Engineer: The target is a TIGR03067 domain-containing protein from Planctomycetia: MKSTLFTFFVLAFCLGTMADDSKLGEVRSEADAKSRAIERELESFSGTWQIVDVQPPGITKEAKRLVFRKDRTYAALDAGDQELWAGTFDLDPTSTPKVWDHRSDEAKESGGDALGIYELDGDRLKVCCVVGVWKEKLWSGKPRPGEFKLPNADVVLELRRLGAGR

The starting design is a 90-residue minibinder: SEEEEEEEDYQSLKSKGEELISYLEEEGLSSDSEIAQIIQRFKFKKDLYESSKKFSKSGSSFSFAISVALENMRQYVKILAEIVEEHKKQ

The predicted pose of the binder on its target:
């Protein structure tokens, strides 16, 4: 009786300790996996993309191309490849839908940001976002969209990769 | 010019939105949580336009935020106008 209870108590204690270490190892492993998934996605996401559809029409004005780079910078270009605006972006391909957030260098001055989602399928990229302002860590805009549709999104773009592969 | 037309559009939307908000506040409707949220979103987009306009001449050739702010202000003014029109029928 005492021997069985003592053995069971020691086992339960070891299992509890192992479970705690397992949770810490699992959290670290998940963070590493997320970071590697982001880096892999940046390789596929990077390149020059032609804007082939804009909703609502005209909201991106003269922009014809978006360039995304592995260093998480981006630029919007006109038909003559003149830079119209630029900024930084972040991806989270582990979310459902996959997350695409961005802000122009200009928008940063006012705490502006755009919260969005994307779908990448080879040479086709669909993105959408809502635009707003962070005030003391509170978001002022509409929630991040769950679908590529107005009016929940502010903007929906369809893109096609230029030059096979980059 | 496009800049003058854009600014005229902004001023028209700002004026109309503020008129509708004043009506809703006078009628005691601005405390309704849904209406308060629309008012707050309109005010945020107004501030977004003004902040973005301030920086658009420092070497920037475009403000994506200006385009979005104007479109959203149009949407919110439309919603607020519909609420006011419905209330006036009562």
């Amino acid at each position: 009786m005492k021997s069985t209870l003592f053995t069971f108590f020691v086992l339960a204690f070891c299992l509890g300790t192992m479970a705690d270490d397992s949770k810490l190892g699992e959290v670290r492993s998940e963070a590493d996996a997320k970071s590697r998934a982001i880096e892999r996605e940046l390789e596929s996401f990077s390149g020059t993309w032609q804007i082939v559809d804009v909703q609502p029409p005209g909201i991106t004005k003269e922009a014809k191309r978006l360039v995304f780079r592995k260093d998480r910078t981006y630029a919007a270009l006109d038909a003559g490849d003149q830079e119209l605006w630029a900024g930084t972006f972040d991806l989270d391909p582990t979310s459902t839908p996959k997350v695409w957030d961005h802000r122009s260098d200009e928008a940063k001055e006012s705490g502006g940001d755009a919260l969005g989602i994307y779908e990448l399928d080879g040479d086709r990229l669909k993105v959408c976002c809502v635009v707003g302002v962070w005030k003391e860590k509170l978001w002022s805009g509409k929630p991040r969209p769950g679908e590529f549709k107005l009016p929940n999104a502010d903007v929906v773009l369809e893109l096609r990769r230029l030059g096979a592969g980059r | 010019s496009e800049e003058e037309e854009e600014e005229e559009d902004y001023q028209s939307l700002k004026s109309k939105g503020e008129e509708l908000i004043s009506y809703l506040e006078e009628e005691g409707l601005s405390s309704d949580s849904e209406i308060a949220q629309i008012i707050q979103r309109f005010k945020f987009k107004k501030d977004l336009y003004e902040s973005s306009k301030k920086f658009s001449k420092s070497g920037s050739s475009f403000s994506f935020a200006i385009s979005v702010a104007l479109e959203n202000m149009r949407q919110y003014v439309k919603i607020l106008a519909e609420i006011v029109e419905e209330h006036k029928k009562q």

How does it sit?

Analyst: Every structure and binding outcome here is a computational prediction, not a measurement. On binder helix 2, Phe44 rests on target Ser140, while Lys45 forms a salt bridge with target Asp154. On helix 3, Phe62, Phe64 and Val68 cover a largely hydrophobic target surface including Ile59, Leu84, Trp85 and Val131. From helix 1, Glu6 pairs with target Lys61.

Engineer: On helix 2, Ser51 grazes target Ser110 and Phe55 lies against target Glu106 and Glu109. On helix 3, Ser67 hydrogen-bonds to the target's Ile59 backbone. What does Ser51His + Phe55His + Ser67Asn do?

Analyst: The modelled interaction gets much stronger, and all three carry forward. Both histidines contact target Ser110, with His51 also bonding to its backbone and reaching target Val133. Asn67 keeps the backbone bond and meets target Lys61, which loses its salt bridge to binder Glu6. Added hydrogen bonding may help, but no replacement can be credited individually.

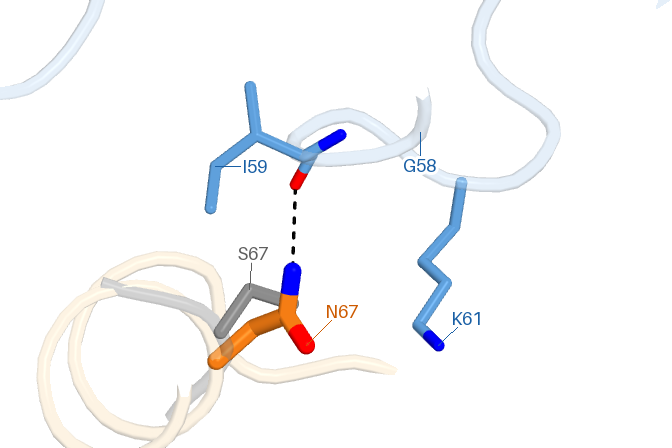
Ser67Asn beside target Gly58, Ile59 and Lys61, with the old side chain gray, the new one orange and target residues blue. These views use one predicted model apiece and draw its polar contacts as dashes; the text counts only contacts that most of the models share.

Engineer: Arg41 on helix 2 hydrogen-bonds to target Asn152 but lies against the like-charged target Lys142. What about Arg41Thr?

Analyst: It performs about the same in silico and is not kept. Threonine still touches Lys142 but loses the Asn152 bond, perhaps cancelling any relief from repulsion.

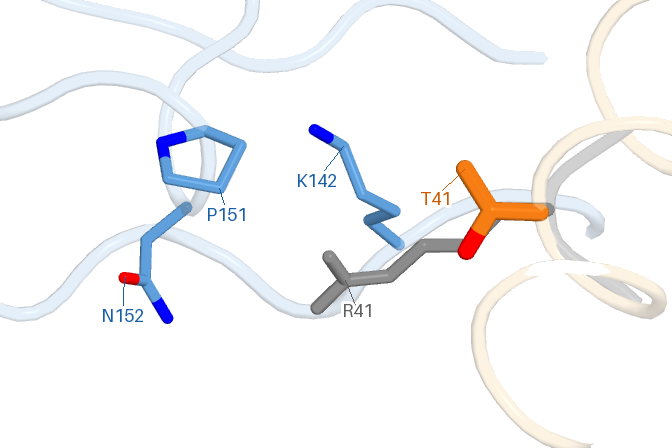
Arg41Thr near target Lys142, Pro151 and Asn152.

Engineer: And Arg41Trp, replacing that same arginine beside target Lys142 and Asn152?

Analyst: This outperforms the best design so far in silico and takes its place. Tryptophan spreads across target Lys142, Pro151 and Asn152. Since threonine also removes the charge, the broad ring's packing is the likelier explanation.

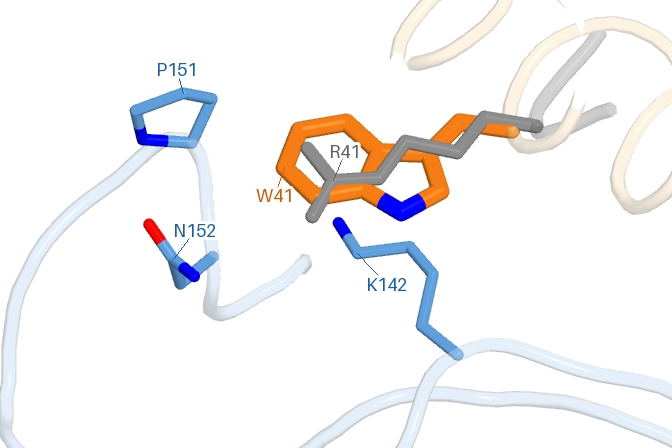
Arg41Trp near target Lys142, Pro151 and Asn152.

Engineer: Binder Asp47 pairs with target Lys135 and bonds to target Ser140, His55 touches target Ser110, and Tyr76 on helix 3 hydrogen-bonds to target Lys142. How does Asp47Tyr + His55Leu + Tyr76Phe fare?

Analyst: It is far less likely to bind, by the model, and is dropped. Tyr47 lies against target Val133 and Lys135, while Leu55 and Phe76 only brush their partners. Losing several polar links together may be the cost.

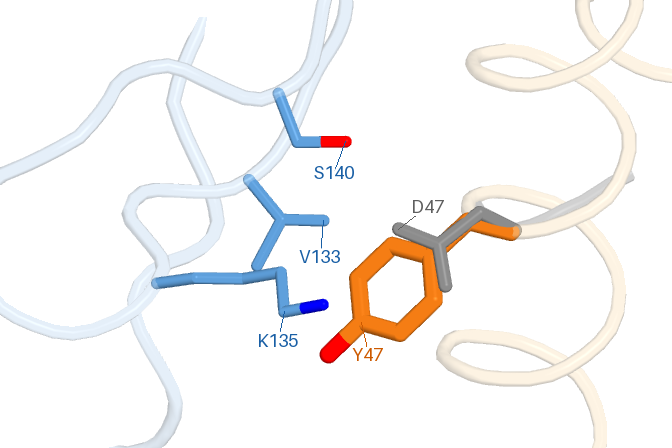
Asp47Tyr with target Val133, Lys135 and Ser140.

Engineer: Glu8 on helix 1 has no lasting target contact. Does Glu8Lys matter?

Analyst: The modelled interaction hardly changes, so Glu8 stays. Lysine finds no partner either, which probably explains why reversing the charge is tolerated.

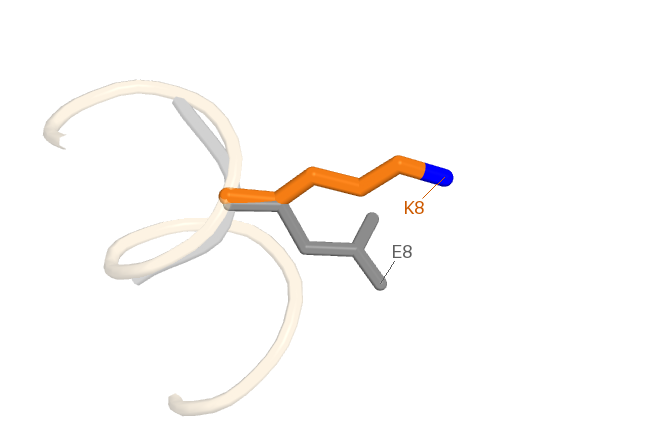
Glu8Lys, with no target residue close enough to draw.

Engineer: Ser58 on helix 2 also lacks a steady partner. What about Ser58Leu?

Analyst: The design is about as likely to bind, by the model, and is set aside. Leucine likewise makes no consistent contact.

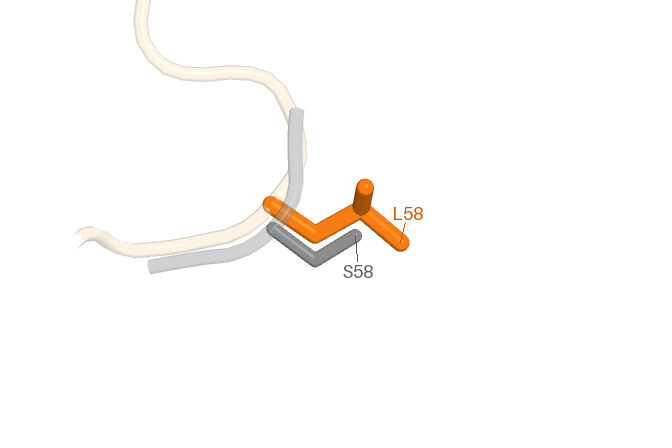
Ser58Leu, with no target residue within drawing range.

Engineer: Binder Phe44 now covers target Ser140, Gly141 and Lys142. What happens with Phe44Leu?

Analyst: Predicted stability is about level, and Phe44 remains. Leucine still meets Gly141 and Lys142, which apparently suffices, although binder Asp47 loses its polar links.

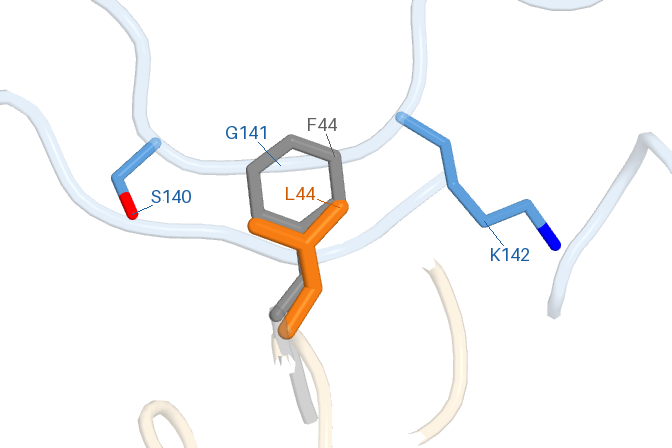
Phe44Leu beside target Ser140, Gly141 and Lys142.

Engineer: On helix 3, Ser60 bonds to target Glu106, Phe64 contacts target Trp85 and Val131, and Gln75 skims target Leu150 and Pro151. What of Ser60Val + Phe64Val + Gln75Leu?

Analyst: It roughly ties in silico and is not adopted. Val60 meets target Leu84 and Trp85, and Leu75 meets Pro151, but Val64 retains only Trp85. New hydrophobic contacts may offset those lost with the ring.

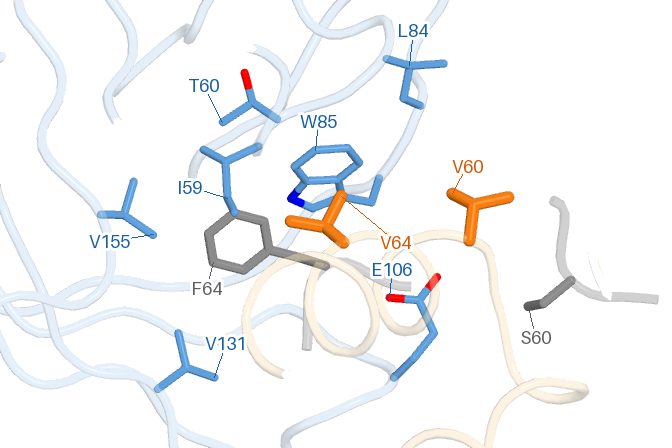
Phe64Val + Ser60Val among target residues including Leu84, Trp85, Glu106 and Val131.

Engineer: Binder Val68 sits against target Ile59, Val131 and Asp154, binder Asn72 also touches Asp154, and Phe44 covers target Ser140 to Lys142. What does Phe44Thr + Val68Ala + Asn72Asp do?

Analyst: It is predicted to destabilize the complex greatly and is discarded. No reliable binding arrangement emerges, so contacts cannot explain the result. Plausibly, smaller side chains give up packing while Asp72 repels target Asp154.

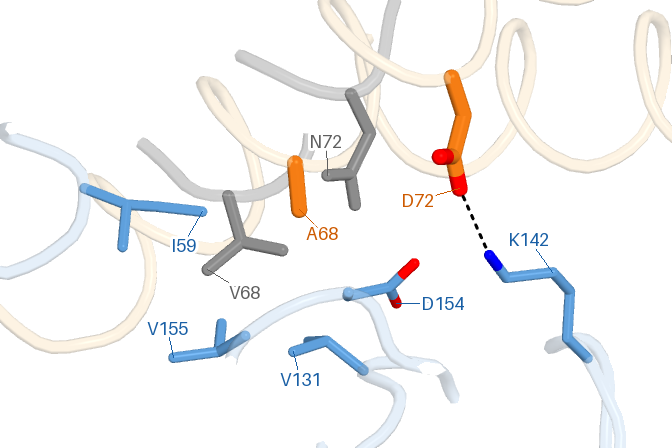
Val68Ala + Asn72Asp with target residues including Ile59, Val131 and Asp154.

Engineer: Binder His55 leans on target Ser110. How about His55Tyr?

Analyst: The modelled interaction holds steady, and histidine stays. Tyrosine makes the same contact, suggesting either ring serves.

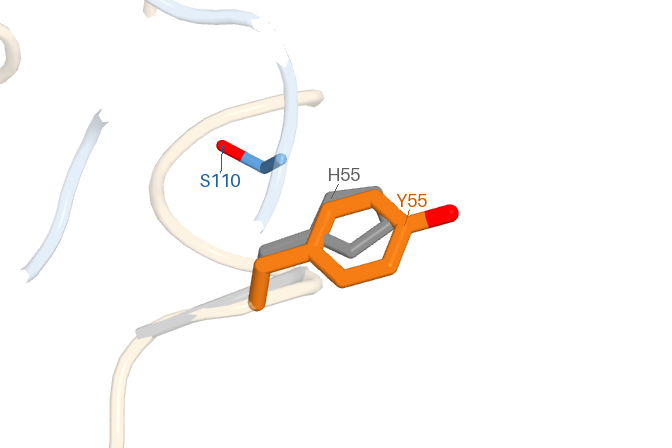
His55Tyr next to target Ser110.

Engineer: Binder Asn67 bonds to the target's Ile59 backbone, Glu71 touches that same isoleucine, and Tyr76 bonds to target Lys142. What follows from Asn67Phe + Glu71Val + Tyr76Ile?

Analyst: The design underperforms in silico and is left behind. Phe67 contacts target Ile59 and Lys61, Val71 still touches Ile59, and Ile76 has no steady partner. Neither hydrogen bond is possible with these nonpolar side chains, a likely reason for the decline.

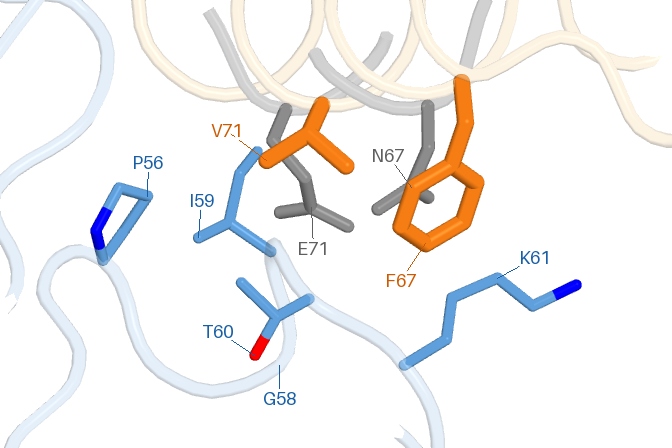
Asn67Phe + Glu71Val near target Pro56, Gly58, Ile59, Thr60 and Lys61.

Engineer: What about Asp47Leu alone, where the helix 2 aspartate links to target Lys135 and Ser140?

Analyst: By the model, binding is about equally likely, and Asp47 stays. Leucine only grazes both residues, so those polar links seem dispensable on their own.

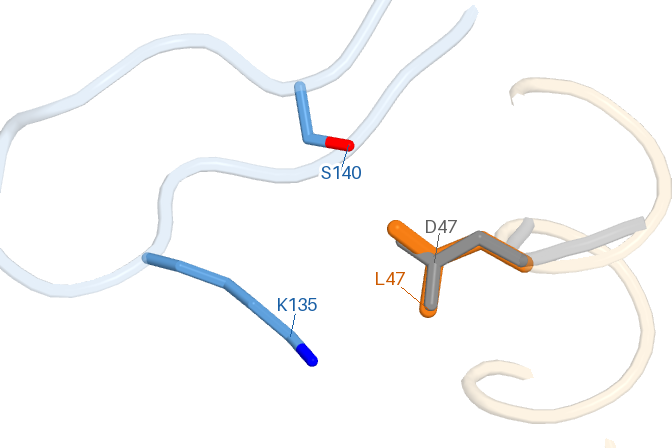
Asp47Leu beside target Lys135 and Ser140.

Engineer: Binder Ser58 has no steady partner, Ser60 bonds to target Glu106, Ala65 brushes target Val131, and Gln75 skims target Leu150 and Pro151. How does Ser58Leu + Ser60Leu + Ala65Met + Gln75Leu do?

Analyst: It is predicted to stabilize the complex and becomes the best design so far. Leu60 meets target Leu84, Met65 reaches target Ala107 and Val131, and Leu75 rests on Pro151, while Leu58 just grazes Glu106. Binder Glu2 and Glu6 also gain salt bridges to target Lys61. Added hydrophobic packing probably helps. Ser58Leu alone changes little, but the others' shares cannot be separated.

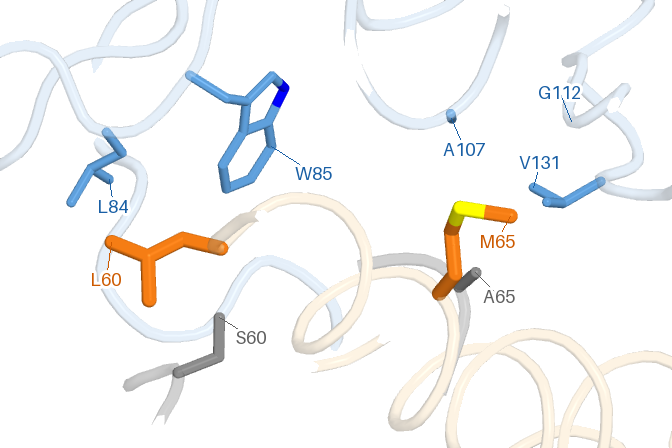
Ser60Leu + Ala65Met near target Leu84, Trp85, Ala107 and Val131, with the old binder laid onto the new pose.

Engineer: Binder Glu71 lies against target Ile59. What does Glu71Ile change?

Analyst: Little in silico, so it is not kept. Isoleucine retains Ile59 and adds target Pro56, but binder Val68 loses touch with target Val155, possibly an even trade.

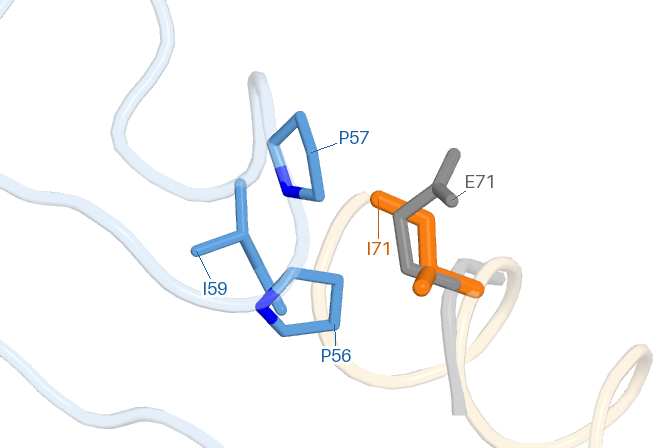
Glu71Ile with target Pro56, Pro57 and Ile59.

Engineer: Binder Trp41 spans target Lys142, Pro151 and Asn152. And Trp41Tyr?

Analyst: The modelled interaction is about as strong, and tryptophan remains. Tyrosine covers Lys142 and Pro151 and hydrogen-bonds to Asn152, supporting the idea that an aromatic ring suits this spot.

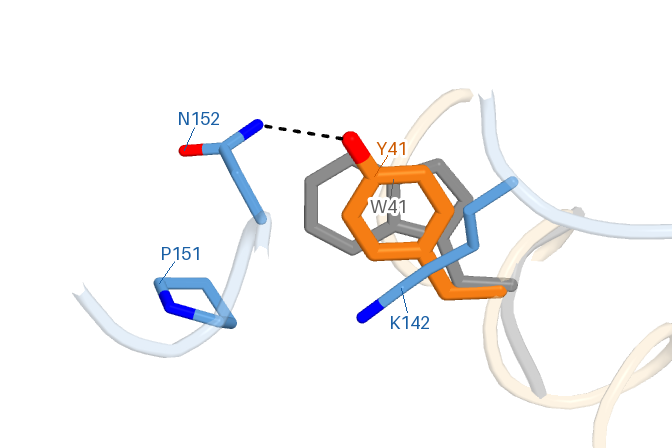
Trp41Tyr near target Lys142, Pro151 and Asn152.

Engineer: With Trp41 on that patch, Phe44 over target Ser140 to Lys142, and Tyr76 bonded to Lys142, what does Trp41Gln + Phe44Tyr + Tyr76Leu do?

Analyst: The modelled interaction gets much weaker, and the design is dropped. Gln41 touches only target Lys142, Tyr44 keeps target Ser140 and Gly141, and Leu76 makes no lasting contact. The combined loss of contacts around Lys142 and Pro151 may be responsible.

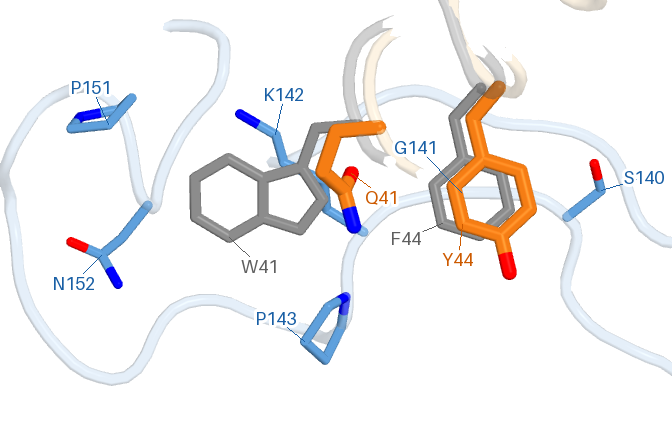
Phe44Tyr + Trp41Gln among target residues including Ser140, Gly141, Lys142 and Pro151.

Engineer: And Phe44Ile alone, where the ring covers target Ser140, Gly141 and Lys142?

Analyst: It roughly matches the best design so far in silico and is not adopted. Isoleucine retains only Gly141, suggesting that full coverage is unnecessary.

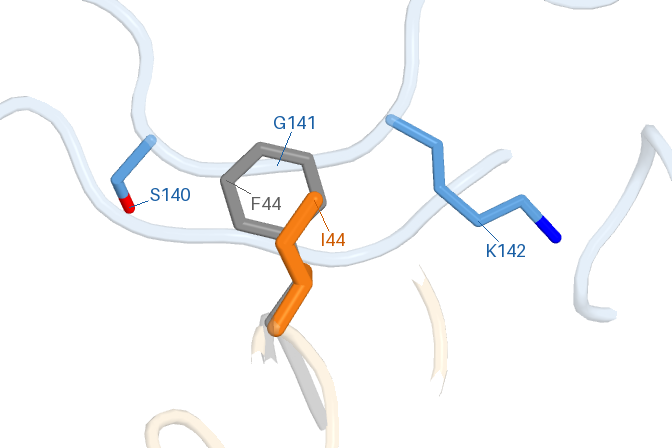
Phe44Ile beside target Ser140, Gly141 and Lys142.

Engineer: Which design is best overall?

Analyst: The one carrying Arg41Trp + Ser51His + Phe55His + Ser58Leu + Ser60Leu + Ala65Met + Ser67Asn + Gln75Leu. It far outperforms the start in silico, with a confidently predicted interface. Its sequence is: SEEEEEEEDYQSLKSKGEELISYLEEEGLSSDSEIAQIIQWFKFKKDLYEHSKKHSKLGLSFSFMINVALENMRLYVKILAEIVEEHKKQ

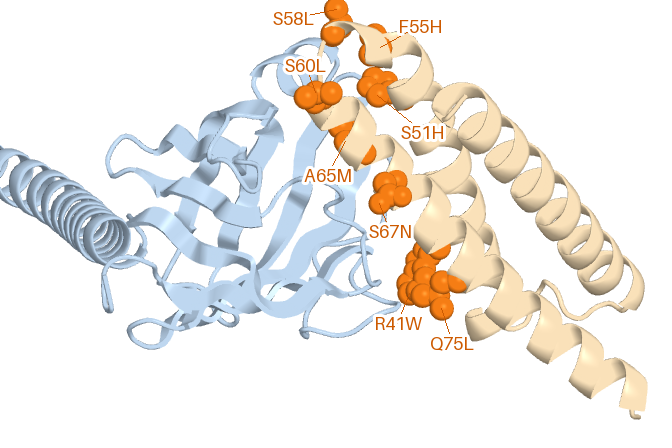
The final complex, with the target pale blue, the binder pale orange and side chains that differ from the start as orange spheres.

Engineer: What does this target want from a binder?

Analyst: The predictions favor hydrophobic packing along helix 3: Leu60 on target Leu84, Phe64 on target Trp85, Met65 and Val68 on target Val131, and Leu75 on target Pro151. On helix 2, they favor tryptophan or tyrosine at 41, the only position with an isolated gain. Position 44 accepts phenylalanine, leucine or isoleucine, and 55 takes histidine or tyrosine.

Around that packing, the favored design places polar groups: His51 at target Ser110, Asn67 at the target's Gly58 and Ile59 backbone, Lys45 and Asn72 at target Asp154, and Tyr76 at target Lys142. Every design replacing Tyr76 underperforms in silico, though always with other replacements, so keeping it is prudent. The predictions also argue against stripping several polar contacts at once, or shrinking binder positions 44 and 68 while putting an acid beside target Asp154.